# A nanobody against the aromatic face of a cold shock protein

A lone tryptophan marks the binding site on this target, a bacterial cold shock protein of the CspA family. Other aromatic side chains lie beside it across the beta strands, bordered by lysines and an arginine.

Target sequence: MATGKVKWFNTQKGYGFIVNDDDSKEIFVHFKDVEGGANAIRENDNVEFNIEEGRKGLQATNVKKA

Starting nanobody: EVQLVESGGGLVQPGGSLRLSCAASGFTPGFYVDSWVRQAPGKGLEWIGRIWDDDYTEYNPSLKSLVTISRDNSKNTLYLQMNSLRAEDTATYYCARELISPSSPYGGLDIWGQGTTVTVSS

A model of the two together, with the target as the first chain:
């Protein structure tokens, strides 16, 4: 379980990035991995999430507002 | 540098089916999403759909019943399957790649193929 802050989330395109609180890395998030969908998070929200390794790098899963 | 090349276009009769291919050459670092887009003669661009890294697909609702997007990662190729083709599906079909960056929340389709032409006519 990781925590971070939404750097930005583009609701029209359905993706964005989270800055991880632990190491400041920017972690990709797709709307399908956001609890409540594309409109559930926005820039500067605090979130909880898991980090998983995908084909192109690390991405956030099980993302929800903290 | 990445290049996208479409193929598989041609003349097809109404009611027919056709599978277009988009071969990607080169390496794209980081996240991206691929789209199919078409342009009928004298018309603007029409977005067909897109496919994500994990094969999640999204479609233009007006075309969803007629098209299927898939990918074969072993060949770096994506496909557009079209069924029940009609004259209004006559168009140049493009594949395009959107590069995803933490610093660019408003990016668009960044890399385009040259297109393949589909003509639906009896």
């Amino acid at each position: 379980m990781a925590t971070g802050k939404v750097k930005w989330f583009n609701t029209q395109k359905g993706y964005g990035f989270i800055v991880n609180d632990d190491d400041s890395k920017e972690i990709f998030v797709h709307f399908k991995d956001v609890e409540g969908g594309a409109n559930a998070i926005r820039e500067n929200d605090n979130v909880e999430f898991n980090i998983e390794e995908g084909r192109k790098g690390l991405q956030a899963t099980n993302v929800k507002k903290a | 540098e990445v290049q996208l090349v479409e193929s598989g276009g041609g003349l097809v009769q109404p009611g027919g089916s056709l599978r277009l291919s988009c071969a990607a050459s080169g390496f794209t670092p980081g996240f991206y999403v691929d789209s199919w887009v078409r342009q009928a003669p004298g018309k603007g661009l029409e977005w067909i759909g897109r496919i994500w890294d994990d094969d999640y697909t999204e479609y233009n609702p007006s075309l969803k019943s007629l098209v299927t997007i898939s990918r074969d990662n072993s060949k770096n190729t994506l496909y557009l399957q079209m069924n029940s083709l009609r004259a209004e599906d006559t168009a140049t079909y493009y594949c395009a790649r959107e590069l995803i960056s933490p610093s660019s929340p408003y990016g668009g389709l960044d890399i385009w193929g040259q297109g393949t032409t589909v003509t639906v006519s009896s």

Every structure and outcome here is computed, and none has been confirmed by experiment. Numbering is sequential along each chain and follows no antibody scheme. Target residues are labelled as such; all others belong to the binder.

## CDR2 and CDR3 over the strands

Step 1. Evaluate D53N/E98Y/I100V: better binder, worse binder, or equivalent?

Result: A worse binder, by prediction. In the starting design, CDR2's Asp53 forms salt bridges with target Arg55 and Lys56. In CDR3, Glu98 pairs with target Lys13, and Ile100 rests on target Tyr15, Phe17 and Phe28. The variant cannot be placed reliably. Lost charge pairing and a smaller hydrophobic side chain may both contribute. The starting design remains the current lead.

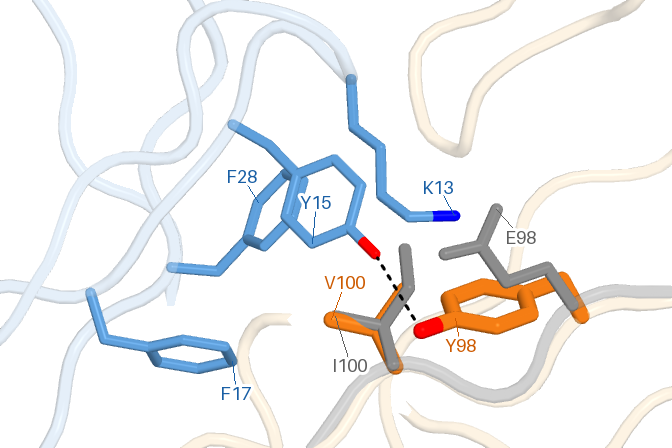
I100V and E98Y near target Lys13, Tyr15, Phe17 and Phe28, with old side chains gray, new ones orange and target residues blue. Throughout, dashed lines are the polar contacts of just the one model drawn; only those that persist from model to model count as bonds in the text.

Step 2. Does S101Y/P105L make this a weaker binder?

Result: Not weaker, just equivalent in the model, and it is not kept. In CDR3, Tyr101 only grazes target Trp8 and Phe17, as serine does. Leu105 preserves proline's packing against target Trp8 but loses the backbone hydrogen bond to target Asn10.

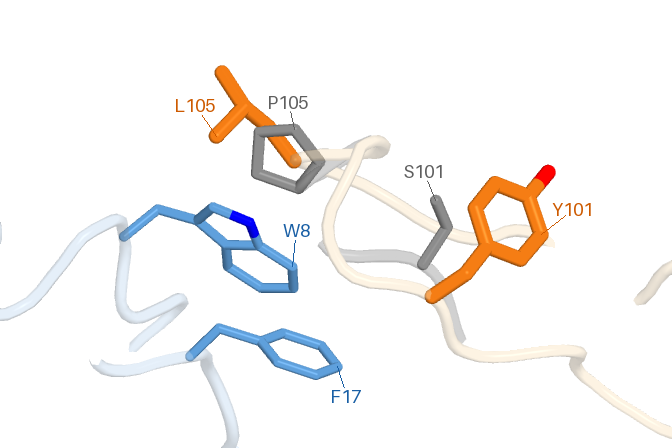
P105L and S101Y beside target Trp8 and Phe17.

Step 3. Is W52V likely to gain or lose affinity?

Result: Likely to gain, and it becomes the current lead. CDR2's Trp52 covers target Tyr15, Phe28 and His30 and hydrogen-bonds to that histidine; valine keeps only the histidine packing. Elsewhere, Val33 reaches target Tyr15 and Tyr32 bonds to target Arg55, although some CDR2 salt bridges disappear. The smaller side chain may let neighbouring residues settle better.

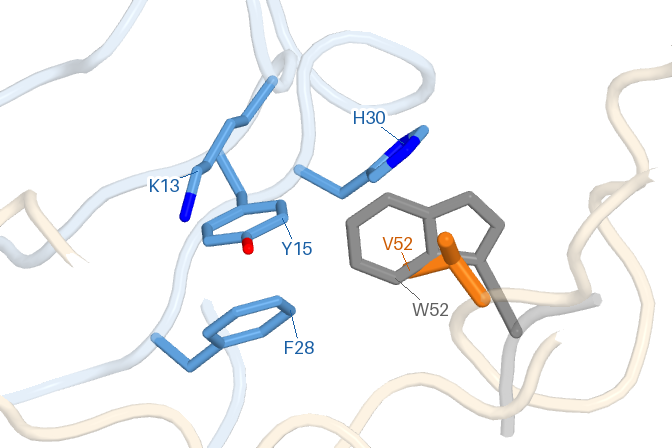
W52V with target Tyr15, Phe28 and His30.

## CDR1 and the CDR3 loop

Step 4. Is F31T likely to be harmful to binding?

Result: Yes, it is predicted to be harmful. CDR1's Phe31 nestles against target Phe28, Lys56, Gly57 and Gln59. Threonine reaches only target Phe28, which suggests that it is too small to fill this patch.

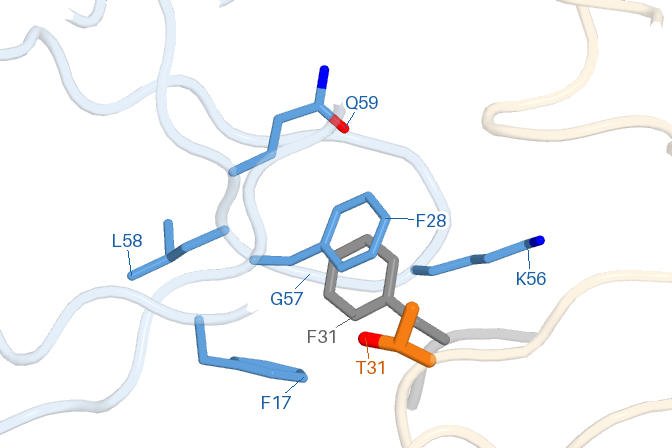
F31T among target Phe28, Lys56, Gly57 and Gln59.

Step 5. Which way does affinity move with S103M/G107Y?

Result: Sharply downward, in the prediction. In CDR3, Ser103 skims target Lys7 and Trp8, while the Gly107 backbone hydrogen-bonds to target Lys13. No dependable pose emerges for the variant. Tyrosine may crowd a spot suited to glycine, but methionine could share the blame.

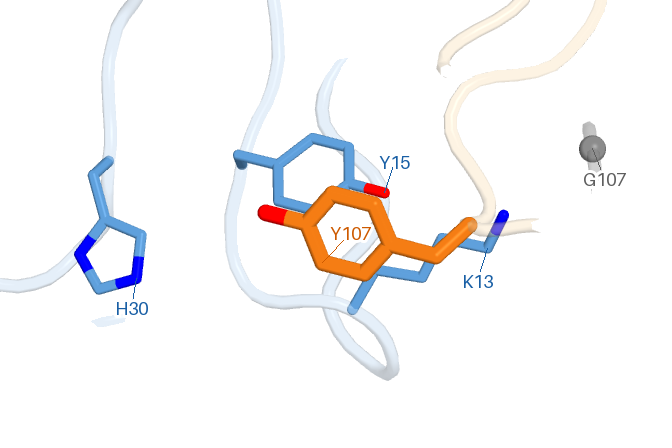
G107Y laid onto the earlier design's pose, near target Lys13, Tyr15 and His30.

Step 6. Should F31Y/P105L be avoided?

Result: Yes, predicted binding drops. Tyr31 keeps most of phenylalanine's partners, trades target Gln59 for target Phe17 and Leu58, and hydrogen-bonds to that leucine's backbone. Leu105 retains proline's contacts. These local changes do not explain the decline, though Val33 also leaves target Tyr15 and Asp54 loses its salt bridge with target Lys56.

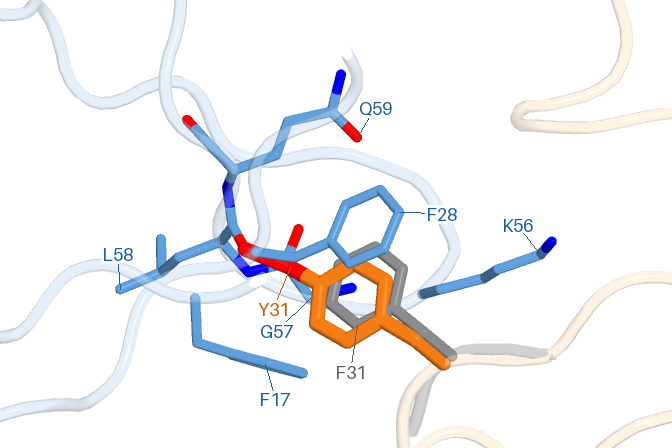
F31Y with target Phe17, Phe28, Lys56 and Leu58.

Step 7. Evaluate S101T: better, worse, or equivalent?

Result: Equivalent as modelled, so the current lead stands. Like serine, threonine hardly meets target Trp8 and Phe17. Asp53 and Ile100 gain packing against target Phe28, perhaps offsetting the hydrogen bonds that Tyr32 loses to target Arg55 and Lys56.

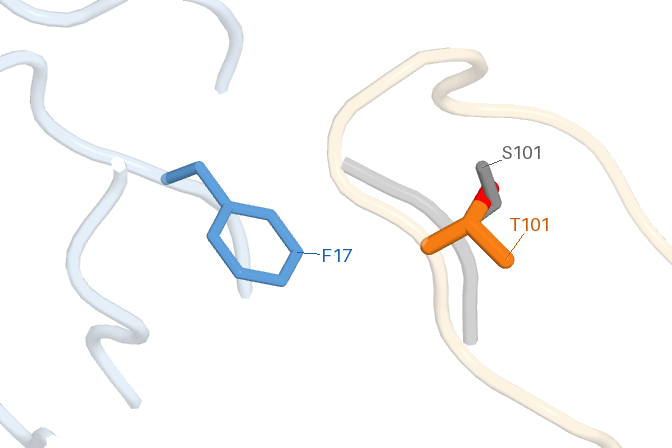
S101T beside target Phe17.

Step 8. Does F31I/P102T/P105L make this a weaker binder?

Result: Yes, it is predicted to be far weaker. CDR3's Pro102 lies against target Phe17 and Glu26, with backbone hydrogen bonds to target Lys7 and Trp8. Replacing it along with Phe31 and Pro105 leaves no trustworthy pose. Proline restricts backbone motion, so the loop may loosen, although losing the CDR1 ring could matter too.

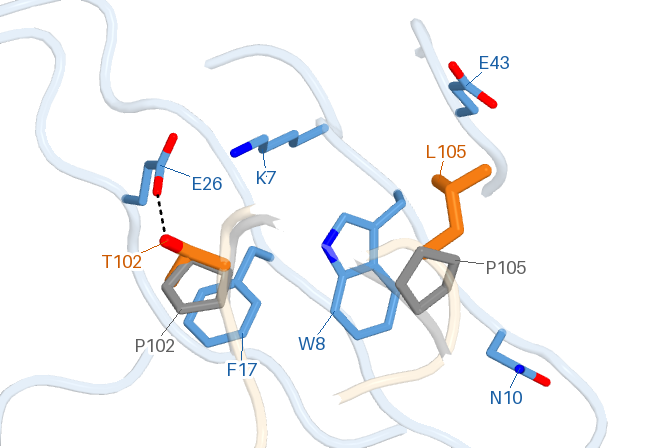
P102T and P105L with target Lys7, Trp8, Asn10, Phe17 and Glu26.

Step 9. Is V33W/P102Y likely to gain or lose affinity?

Result: It is expected to lose a great deal. Large rings replace CDR1's Val33, which touches target Tyr15, and Pro102, which sits against target Phe17. The variant's placement is uncertain; crowding at either position is a plausible cause.

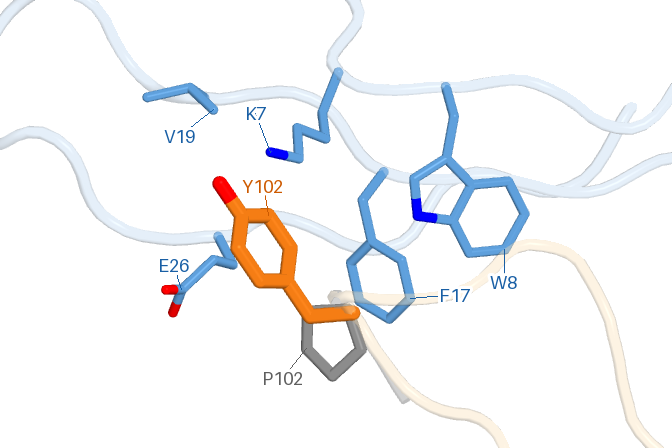
P102Y near target Lys7, Trp8, Phe17 and Glu26.

Step 10. Is V33I likely to be harmful to binding?

Result: No, it is predicted to be neutral, and valine stays. Isoleucine meets target Tyr15 just as valine does, so one extra carbon seems tolerable. Nearby, Glu58 takes over from Tyr56 against target Phe31, and Asp54 loses its pairing with target Lys56.

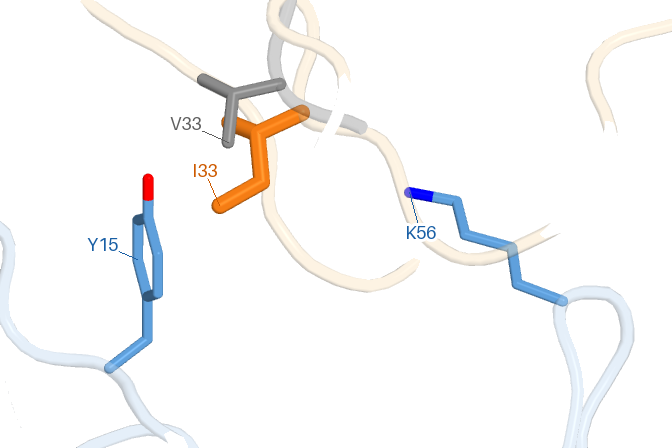
V33I with target Tyr15 and Lys56.

## Around the target's Asn10 and Lys13

Step 11. Which way does affinity move with F31L/R50W?

Result: Steeply downward, as computed. Leucine replaces the ring lying against target Phe28, while tryptophan replaces CDR2's Arg50, which hydrogen-bonds to the backbone of target Lys13. The model finds no convincing arrangement, and either loss could be responsible.

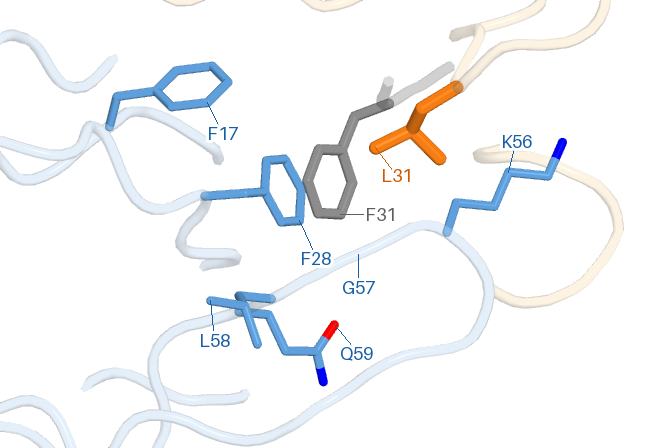
F31L among target Phe28, Lys56, Gly57 and Gln59.

Step 12. Should Y56F/E98D/I100L be avoided?

Result: Yes, predicted binding falls greatly. CDR2's Tyr56 lies along target His30, Phe31 and Lys32. Glu98 engages target Lys13 and Tyr15, and Ile100 covers target Tyr15 and Phe17. The variant has no reliable pose, although each mutation is conservative. A missing hydroxyl, a shorter acid or shifted branching may be enough to spoil the fit.

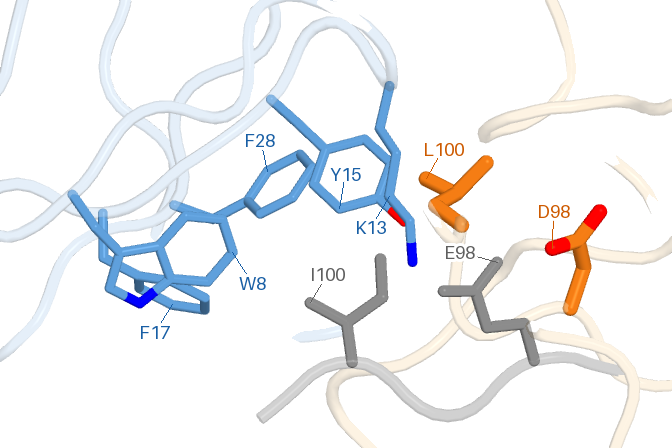
I100L and E98D laid onto the earlier design's pose, near target Lys13, Tyr15 and Phe17.

Step 13. Evaluate V33A/Y106N: better, worse, or equivalent?

Result: A better binder by prediction, and now the current lead. CDR3's Tyr106 only brushes target Lys13, whereas asparagine hydrogen-bonds to target Asn10. Ala33 largely withdraws from target Tyr15, but Val52 now meets that ring and Ile100 reaches target Phe28. Either mutation, or both, may supply the gain.

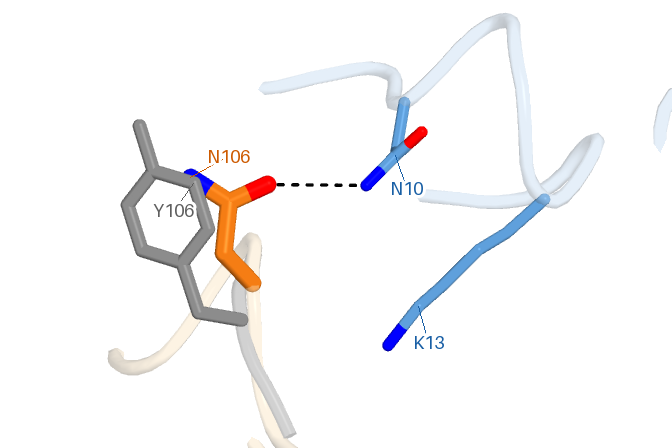
Y106N beside target Asn10 and Lys13.

Step 14. Does N106S make this a weaker binder?

Result: Yes, weaker in the model. Serine loses the hydrogen bond to target Asn10, probably because its hydroxyl cannot reach as far as asparagine's amide. The salt bridge between Asp54 and target Arg55 also disappears.

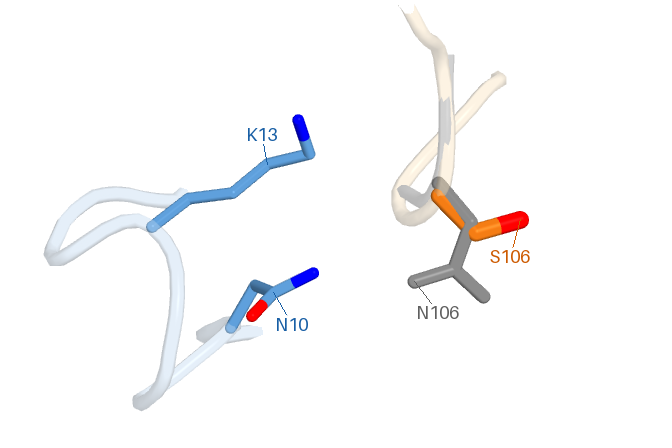
N106S beside target Asn10 and Lys13.

## The charged rim and CDR1

Step 15. Is L99E/S101T/S103D likely to gain or lose affinity?

Result: It is expected to gain, and these CDR3 mutations all join the current lead. Asp103 turns serine's faint contact into a salt bridge with target Lys7, despite the like charge of target Glu26 nearby. Position 99 makes no lasting contact before or after, and Thr101 stays peripheral. The salt bridge is a plausible cause, but no variant isolates it.

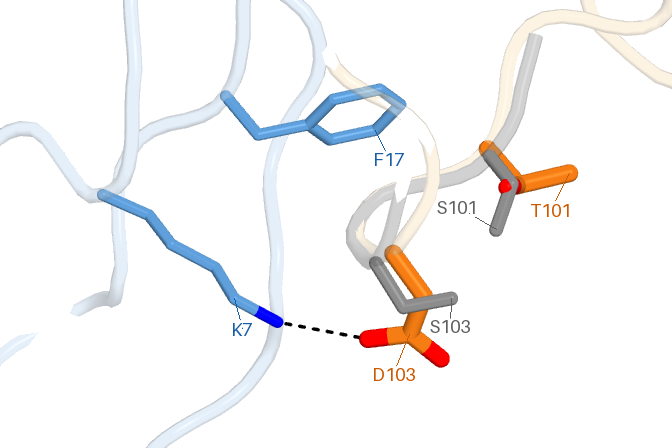
S103D and S101T with target Lys7 and Phe17.

Step 16. Is P29S/D110V likely to be harmful to binding?

Result: No, it is predicted to help, and both mutations are carried forward. Position 29 in CDR1 still only grazes target Arg55 and Lys56, and neither residue at CDR3 position 110 holds a target contact. Asp55 gains a salt bridge with target Lys32, while Glu98, Asn106 and Gly107 lose hydrogen bonds. The contacts do not clearly explain the gain.

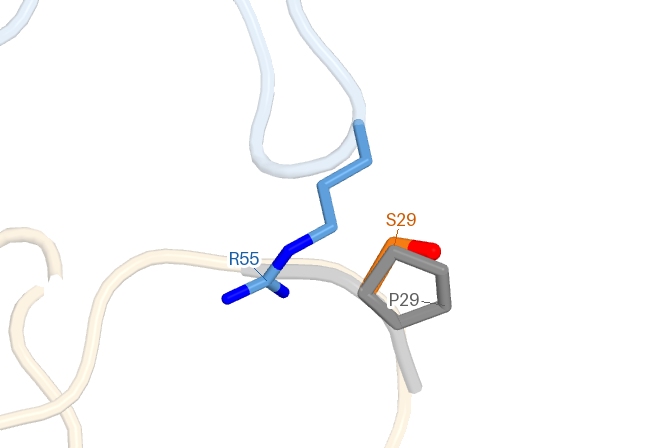
P29S near target Arg55.

Step 17. Which way does affinity move with F31P?

Result: Downward, in the prediction. Proline keeps the contact with target Phe28 but loses target Lys56, Gly57 and Gln59, much as threonine does. Tyr32 gains contacts with target Arg55 and Lys56, apparently too little to compensate, and Asp53 loses its salt bridge to that lysine.

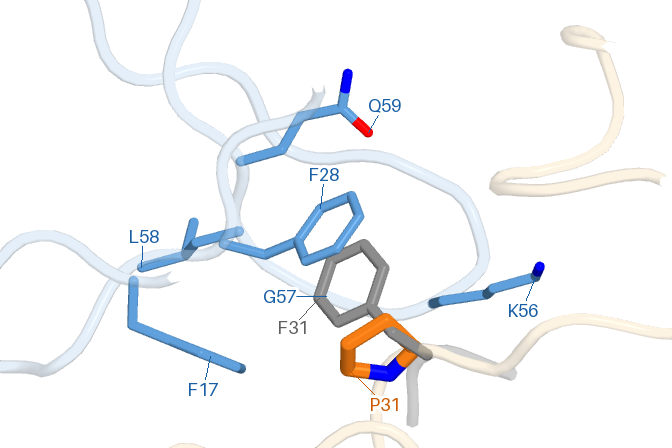
F31P among target Phe28, Lys56, Gly57 and Gln59.

## The whole interface

The best design carries P29S/V33A/W52V/L99E/S101T/S103D/Y106N/D110V. Its interface is modelled with confidence, and it is predicted to bind far better than the starting nanobody.

Final sequence: EVQLVESGGGLVQPGGSLRLSCAASGFTSGFYADSWVRQAPGKGLEWIGRIVDDDYTEYNPSLKSLVTISRDNSKNTLYLQMNSLRAEDTATYYCAREEITPDSPNGGLVIWGQGTTVTVSS

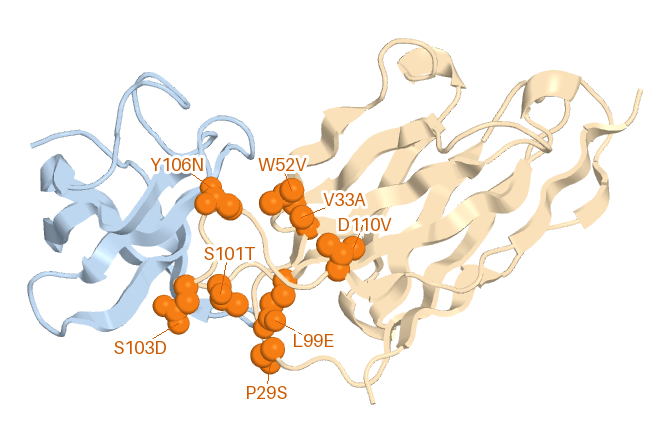
The final complex, with the target pale blue, the binder pale orange and side chains that differ from the start as orange spheres.

The predictions favor closely fitted, largely hydrophobic cover for the target's aromatic face, supplied by Phe31, Val52, Tyr56, Ile100, Pro102 and Pro105. Single mutations support phenylalanine over threonine or proline at 31, and valine over tryptophan at 52. Evidence for keeping Tyr56, Ile100 and Pro102 comes only from combined mutations, and position 101 appears tolerant.

Around that core, they favor acids facing the basic rim: Asp53, Asp54 and Asp55 toward target Lys32, Arg55 and Lys56, Glu98 toward target Lys13, and Asp103 toward target Lys7. Asparagine outperforms serine at 106, although its hydrogen bond is absent from the final model.

They argue against replacing Phe31 and, less certainly because the mutations come in groups, against changing Arg50, Asp53 or Glu98 or placing large aromatic side chains at 33, 102 or 107.